Side-chain changes in a minibinder against a DinB family protein

The target is a DinB family protein from Paenibacillaceae.

Target sequence: MEKKNFQPQAINSEILLRHWLGAIKYRFMTAISETERNFAAFDAGYGVRTPIEIVCHISQLLQNCYSTISGSPHVRLESKGWYEEAARLFDKIEQLDQVILQCLPDQSVIETLVQGPLTDVTSHLGQLTMLRRLAGTPVSHINYSQAMI

Starting minibinder: MRRLSWQEALDLAERAFEEGDYEALRAALIFLMSRKPQDPRRFGELLGKAVAKGVRLDPVTEGAEERLREFEQ

This is the structural model for those sequences.
């Protein structure tokens, strides 16, 4: 008996990456919502980054992805205030989404971005959510699998 | 004075951005981020547009809700 090859409905990496960016955006929105401005500088101690430092770092990771795909030079982002940092992160997601739509990179590049900076972004979103709990303003319960992206 | 809903505050923030009233926009951001968003996609889009245009978003004014009411006039 030969084993049949399964041909599931095709999923291309453009669709998957763009959906992942949408999920990152949704998680970021939840992580910063229902906060007061002073959350930005919350100091958990032990050398842990503050929320504003984490947001800036995520923006830098997204910028690095953009530069890799577009071929543009590396840019080191300047620190900004809390609302500008939050808004910049949304803009970096949009920029990355557009460059993926315009110029999807080779598979080897996609794998590097997935295993490195995009996974790092997701990890840092988890750190941000943990800091919400430590600061006494936990994120409301959310079923992320049911979110409207 | 009636309290603004989240959706009303977003509508005012979008108008403030389009009219170039960036003081009202900055006041709106304090209010919008302190509440649970009712329309996260529109809010994220507004934030992205403001950054792309180079708008300064960190507030220097007190009373976000009061400032929005002044703009509503």
């Amino acid at each position: 008996m030969e084993k049949k090859n399964f041909q599931p409905q095709a999923i291309n990496s453009e669709i998957l990456l763009r959906h992942w960016l949408g999920a990152i955006k949704y998680r970021f929105m939840t992580a910063i919502s229902e906060t007061e401005r002073n959350f930005a500088a919350f100091d958990a101690g032990y050398g842990v980054r503050t929320p504003i430092e984490i947001v800036c770092h995520i923006s830098q990771l997204l910028q690095n992805c953009y530069s890799t795909i577009s071929g543009s030079p590396h840019v080191r982002l300047e620190s900004k205030g809390w609302y500008e940092e939050a808004a910049r992160l949304f803009d970096k997601i949009e920029q990355l989404d557009q460059v993926i739509l315009q110029c999807l990179p080779d598979q080897s590049v996609i794998e590097t971005l997935v295993q490195g900076p995009l996974t790092d972004v997701t990890s840092h979103l988890g750190q941000l959510t943990m800091l919400r709990r430590l600061a006494g303003t936990p994120v409301s319960h959310i079923n992320y699998s049911q979110a409207m992206i | 004075m009636r309290r603004l809903s989240w959706q009303e505050a977003l509508d005012l923030a979008e108008r403030a951005f389009e009219e170039g009233d960036y003081e009202a926009l900055r006041a709106a951001l304090i209010f919008l981020m302190s509440r649970k968003p009712q329309d996260p996609r529109r809010f994220g889009e507004l934030l992205g547009k403001a950054v792309a245009k180079g708008v300064r978003l960190d507030p220097v004014t007190e009373g976000a809700e009061e400032r929005l009411r002044e703009f509503e006039q």

All structures and effects on binding described here are computed estimates, presumably reasonable but not measured.

1. The first variant is A28L/I30R/R41K. In the starting binder, which serves as the parent sequence, Ala28 has no lasting contact with the target, Ile30 rests against target Tyr83, and Arg41 hydrogen-bonds to the backbone of target Ile149. The combination is computed to be unfavorable and is not kept. The variant cannot be placed reliably on the target, so its new contacts are unknown, and no single change can be blamed.

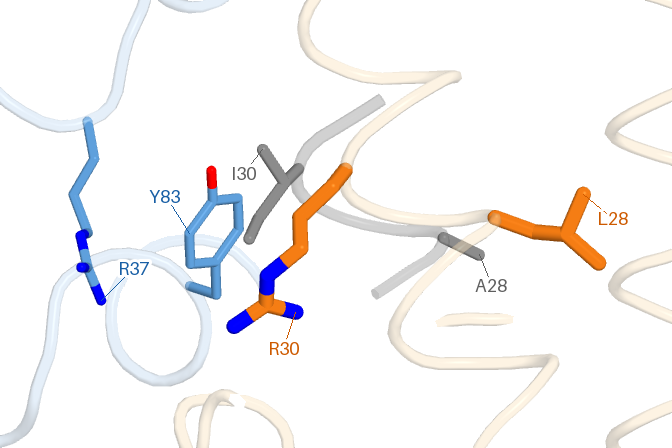
I30R and A28L near target Arg37 and Tyr83, with old side chains in gray, new ones in orange and target residues in blue. Only one of the repeated predictions is pictured each time, with dashes for its possible hydrogen bonds; the text follows the consensus of the predictions, so the two can differ.

2. R41H alters only the helix 3 arginine that bonds to target Ile149. Predicted binding is greatly reduced, and no dependable binding arrangement emerges. Histidine is shorter than arginine and mostly uncharged, so it probably lacks the reach and charge suited to this spot at the end of the target chain.

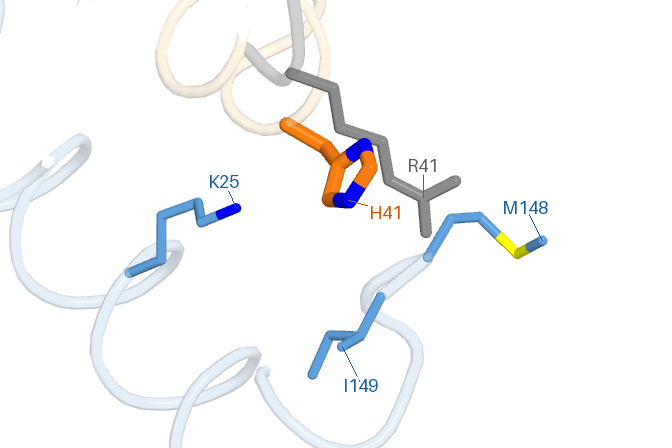
R41H with target Lys25, Met148 and Ile149.

3. R35V/R42A/V51L replaces binder Arg35, a loop residue that grazes target Ser33 and Glu34; Arg42, which has no persistent contact; and Val51, which sits against target Ala87 and Asp91. The set is predicted to be highly damaging, and the position of the binder becomes uncertain. Leucine may crowd the target helix, or valine may suit the loop poorly, but these effects cannot be separated.

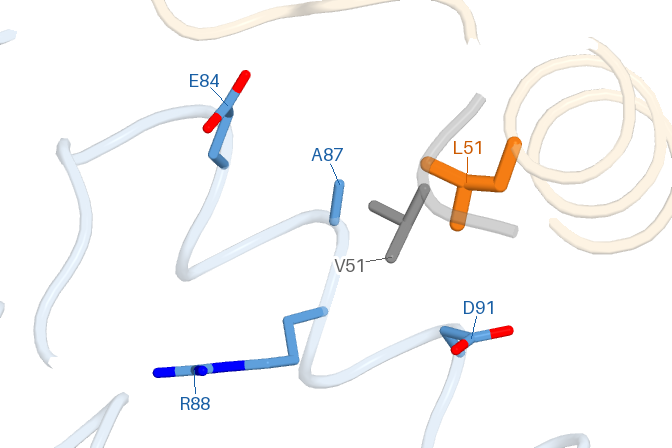
V51L with target Glu84, Ala87, Arg88 and Asp91.

4. P59N replaces a binder loop proline that has no regular contact with the target. The change is computed to be strongly unfavorable, with no well-defined complex. Contacts do not explain this result. Proline restricts the backbone, and it may hold the preceding Leu57 and Asp58 in position for their hydrogen bonds to the target.

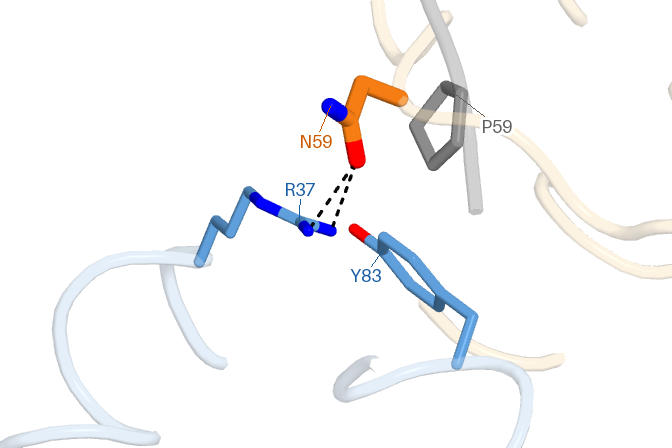
P59N near target Arg37 and Tyr83.

5. In S34Y/V55N/L57I, two of the original binder residues are peripheral: Ser34 brushes target Glu34 and Thr35, and Val55 brushes target Glu84. The third, Leu57, lies against target Tyr83 and Glu84 and forms a backbone hydrogen bond with the latter. Predicted binding is sharply reduced, and the new contacts cannot be assigned. The bulk of tyrosine, the polarity of asparagine and the branching of isoleucine close to the backbone could each contribute.

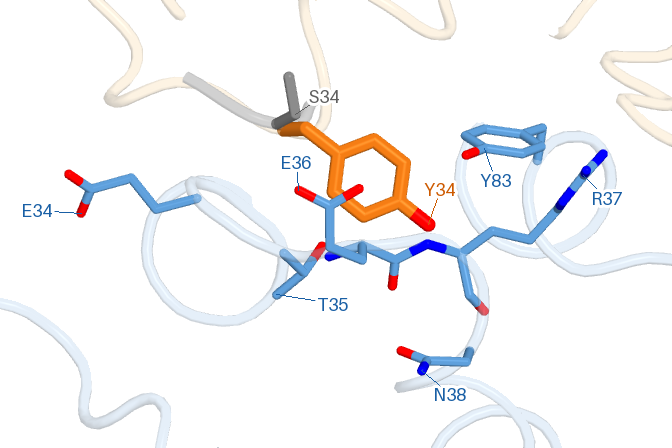
S34Y, overlaid on the parent pose, with target Glu34, Thr35, Glu36 and Arg37.

6. M33Q/K36A/D58N involves three interface residues of the binder. Met33 nestles against target Ile32, Trp82 and Tyr83 and shares a backbone hydrogen bond with target Glu34, which Lys36 also touches. Asp58 lies against target Gly81 and the similarly charged Glu84, and hydrogen-bonds to the backbone of target Trp82 and Tyr83. The variant is predicted to be severely damaging and has no reliable placement. Polar glutamine may suit the hydrophobic patch poorly, and asparagine may accept backbone hydrogen bonds less well than aspartate, though neither is tested alone.

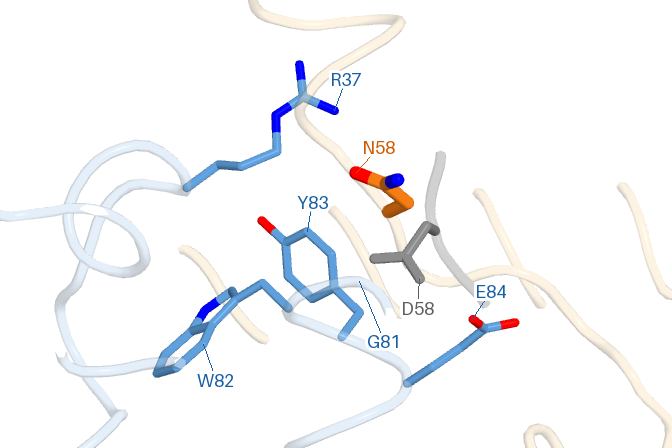
D58N, overlaid on the parent pose, with target Gly81, Trp82, Tyr83 and Glu84.

7. R41Y/V51S/L57E changes the binder residues that meet target Ile149 (Arg41), Ala87 and Asp91 (Val51), and Tyr83 and Glu84 (Leu57). Together they are computed to be very unfavorable, leaving the binding mode unresolved. Possible causes are the lost positive charge, the removal of two hydrophobic side chains, and a new negative charge beside target Glu84.

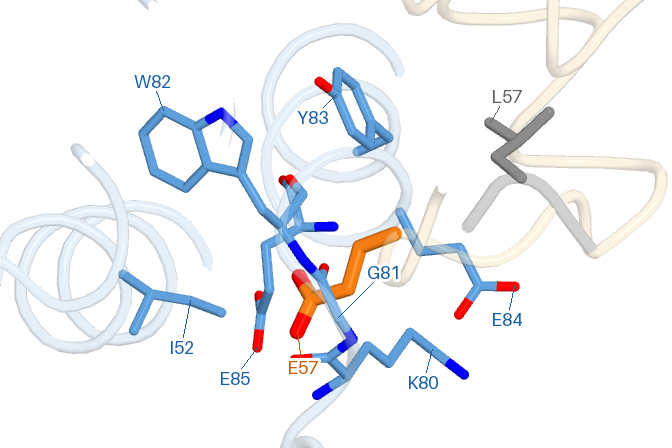
L57E, overlaid on the parent pose, with target Tyr83, Glu84 and Glu85.

8. R41V puts a short, branched hydrophobic residue in place of the binder arginine that bonds to target Ile149. Predicted binding is reduced, though less severely than with histidine. The model again settles on no trustworthy complex. Valine has neither a charge nor a side-chain hydrogen-bond donor, which probably accounts for the loss.

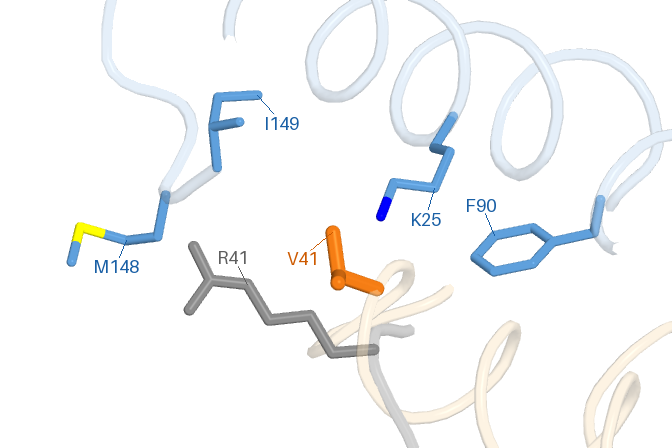
R41V with target Lys25, Phe90, Met148 and Ile149.

9. L57F enlarges the binder loop residue that rests on target Tyr83 and Glu84. This single change is predicted to be highly damaging, and the resulting contacts are uncertain. Since phenylalanine is also hydrophobic, shape is the likely issue: a rigid ring may not fit where leucine does and could displace the loop's backbone hydrogen bond.

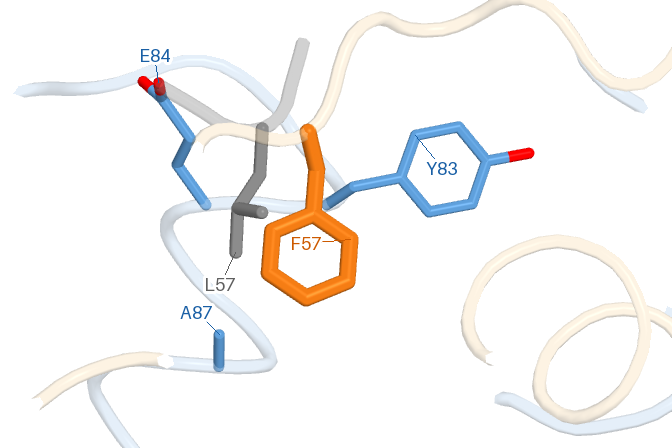
L57F with target Tyr83, Glu84 and Ala87.

10. R41S substitutes a small polar residue for the binder arginine that reaches the backbone of target Ile149. The computed effect is strongly unfavorable, and the binder finds no definite position. Serine can donate a hydrogen bond but is short and neutral. Taken with histidine and valine, this suggests a need for length, positive charge or both.

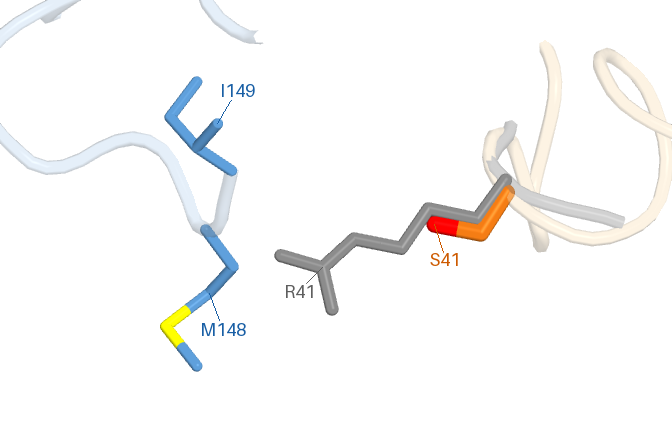
R41S, overlaid on the parent pose, with target Met148 and Ile149.

11. I30R/R41K/G44A replaces binder Ile30, which lies on target Tyr83; Arg41, which bonds to target Ile149; and Gly44 in helix 3, which only skims target Phe90. Predicted binding is improved, and this variant becomes the parent sequence. Ala44 now presses against target Phe90, Arg30 lightly touches target Glu36 and Tyr83, and Lys41 has no consistent contact. The salt bridge from binder Arg56 to target Glu84 is lost. Alanine plausibly fills a small gap and steadies the helix, while lysine keeps a long, positive side chain. The comparison with variant 1 points toward G44A but does not isolate it, because that variant also carries A28L.

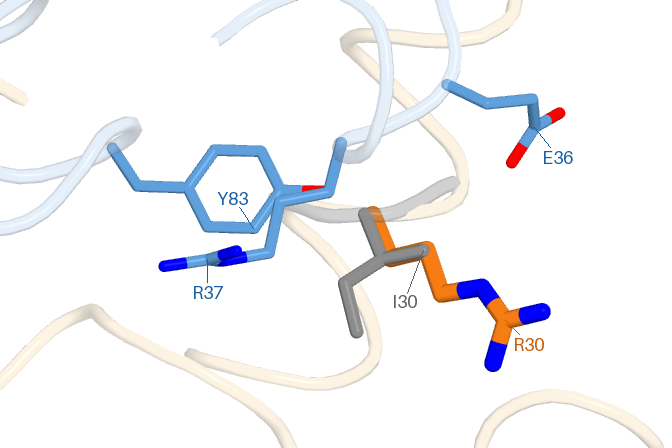
I30R with target Glu36, Arg37 and Tyr83.

12. P40K replaces a proline near the start of binder helix 3 that leans on target Met29. Against the new parent sequence, predicted binding is greatly reduced, with no dependable pose. Proline suits the first turn of a helix, so a flexible lysine may loosen the local backbone, besides bringing a charge next to a hydrophobic residue.

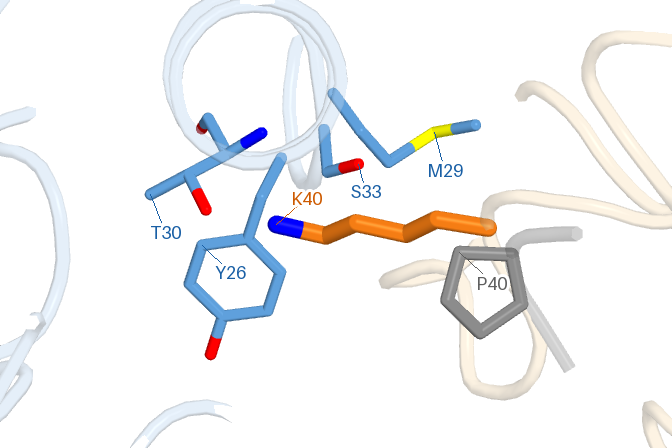
P40K, overlaid on the parent pose, with target Tyr26, Met29, Thr30 and Ser33.

13. R35N changes the binder loop arginine that has only glancing contact with target Ser33 and Glu34. It is predicted to be severely damaging, and the complex is poorly defined. Such light contacts do not account for the size of the effect. Arginine may help through attraction to the acidic target loop or by supporting the shape of its own loop, and either role would also fit variant 3.

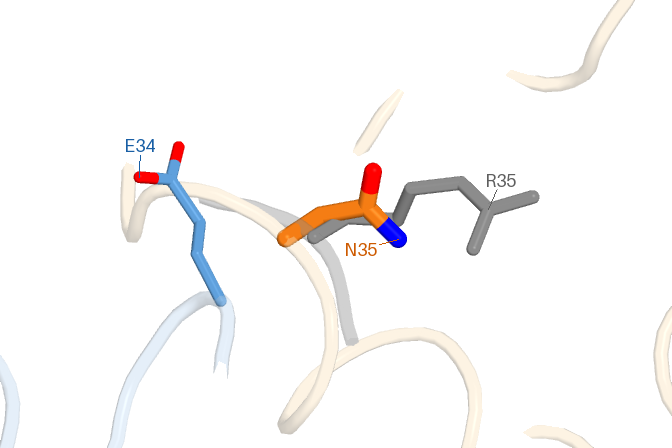
R35N with target Glu34.

14. P59L replaces binder Pro59, which in the current parent sequence rests against target Arg37. The change is computed to be strongly unfavorable and yields no reliable arrangement. Polar asparagine and hydrophobic leucine both fare badly here, so the backbone restraint of proline probably matters more than its contact.

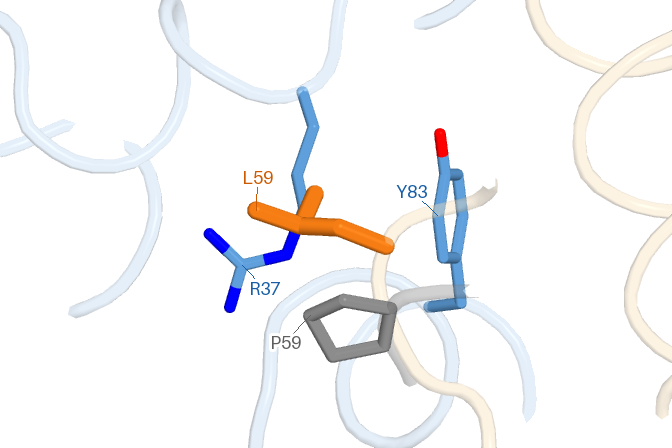
P59L, overlaid on the parent pose, with target Arg37 and Tyr83.

15. R42S shortens a binder arginine in helix 3 that makes no sustained contact with the target. The change is predicted to be advantageous and is carried into the parent sequence. Ser42 also stays clear of the target, but the distant salt bridge between binder Arg56 and target Glu84 returns. Local contacts do not explain the gain, which may come from a small adjustment in how the helix sits.

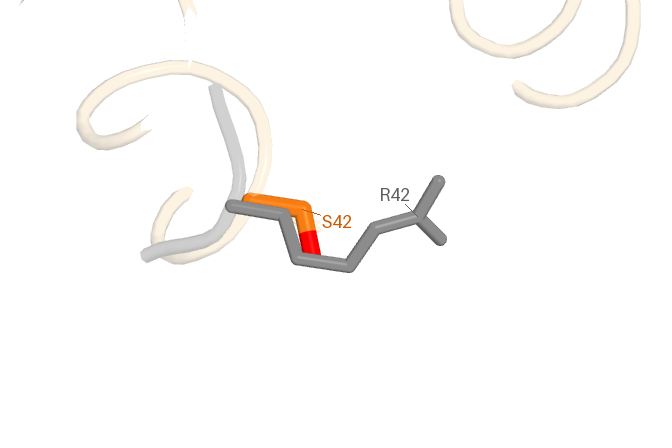
R42S, with no target residue near enough to be drawn.

16. S34H/P37K/D58N alters binder Ser34, which skims target Glu34, Thr35 and Glu36; Pro37, which lies on target Met29 and Ser33; and Asp58, which now hydrogen-bonds to the backbone of target Trp82, Tyr83 and Glu84. Predicted binding is sharply reduced, and the new contacts cannot be determined. As in variant 6, any relief of repulsion between Asp58 and target Glu84 is not enough to offset the losses. Removing the loop proline or enlarging the serine could equally be responsible.

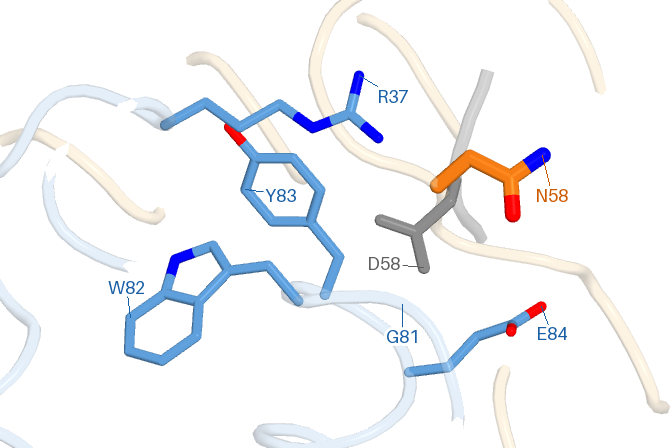
D58N, overlaid on the parent pose, with target Arg37, Gly81, Trp82, Tyr83 and Glu84.

17. L29I exchanges a leucine in binder helix 2, in marginal contact with target Tyr83, for its isomer. The change is computed to be favorable and joins the parent sequence. Ile29 touches Tyr83 just as lightly, and binder Pro40 no longer rests on target Met29. The contacts offer no clear reason for the gain; altered packing within the binder is one possibility.

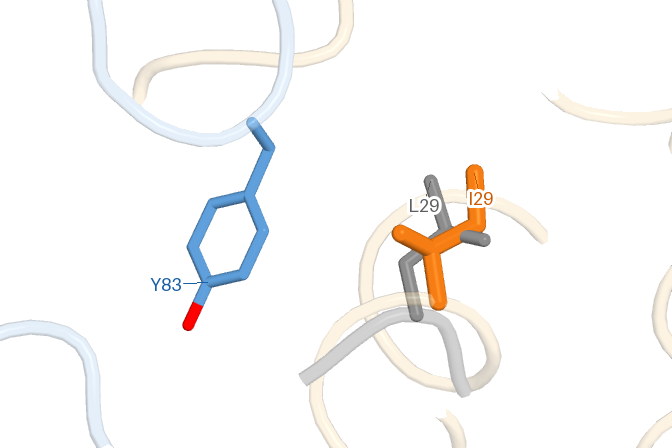
L29I with target Tyr83.

18. R2K/A28L/E45A changes residues in the binder's N-terminal loop, helix 2 and helix 3, none of which regularly touches the target. The set is predicted to be tolerated, with essentially no change, and the parent sequence is retained. The new side chains also remain out of contact, which probably explains the neutral result.

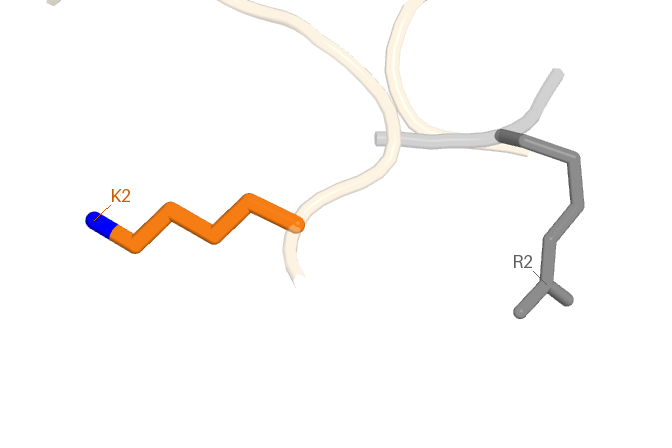
R2K, with the parent binder overlaid on the variant pose and no target residue near enough to be drawn.

The best design is variant 17, which carries L29I/I30R/R41K/R42S/G44A. Its predicted binding is greatly improved over the starting binder, and its modelled interface is well defined.

Final minibinder: MRRLSWQEALDLAERAFEEGDYEALRAAIRFLMSRKPQDPKSFAELLGKAVAKGVRLDPVTEGAEERLREFEQ

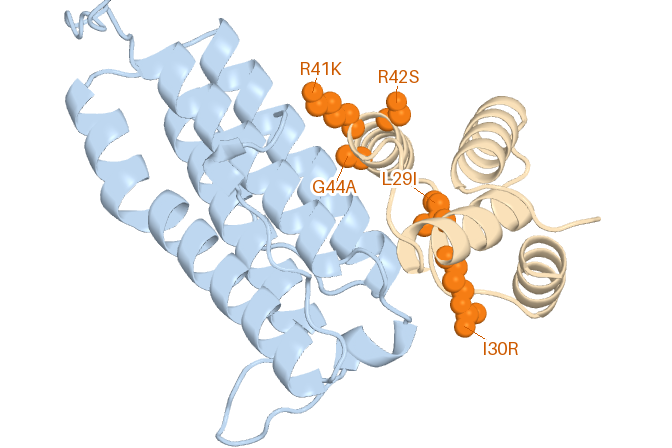
The final complex, with the target in pale blue, the binder in pale orange and side chains that differ from the start as orange spheres.

The predictions favor a binder that covers the target helix running from Trp82 to Asp91 with closely fitting, mostly hydrophobic side chains. In the final design, binder Ala44 meets target Phe90 and Lys25, Leu47 meets Ala87 and Phe90, and Val51 meets Ala87 and Arg88. Target Tyr83 is surrounded by binder Met33, Leu57, Asp58 and Arg30, the last of which is accommodated despite the like charge of nearby target Arg37. Binder Pro37 and Phe43 cover target Met29, while Met33 also touches target Ile32 and forms backbone hydrogen bonds with target Glu34 and Thr35. Several of these preferences rest on modelled contacts or grouped changes alone.

At the start of that target helix, the models favor the binder's existing loop: Arg56 for a salt bridge to target Glu84, leucine rather than an aromatic ring at 57, aspartate at 58 to accept backbone hydrogen bonds, and proline at 59. Binder position 41 appears to need a long, positive side chain, and the final Lys41 touches target Ile149 and bonds to its backbone. Serine at binder position 42 and isoleucine at 29 are also favored, apparently indirectly.

The predictions argue against shorter, neutral residues at binder position 41 and against replacing Pro40, Pro59 or Arg35. These last three make little or no contact in the final complex, so a sparse contact does not show that a position is free to change.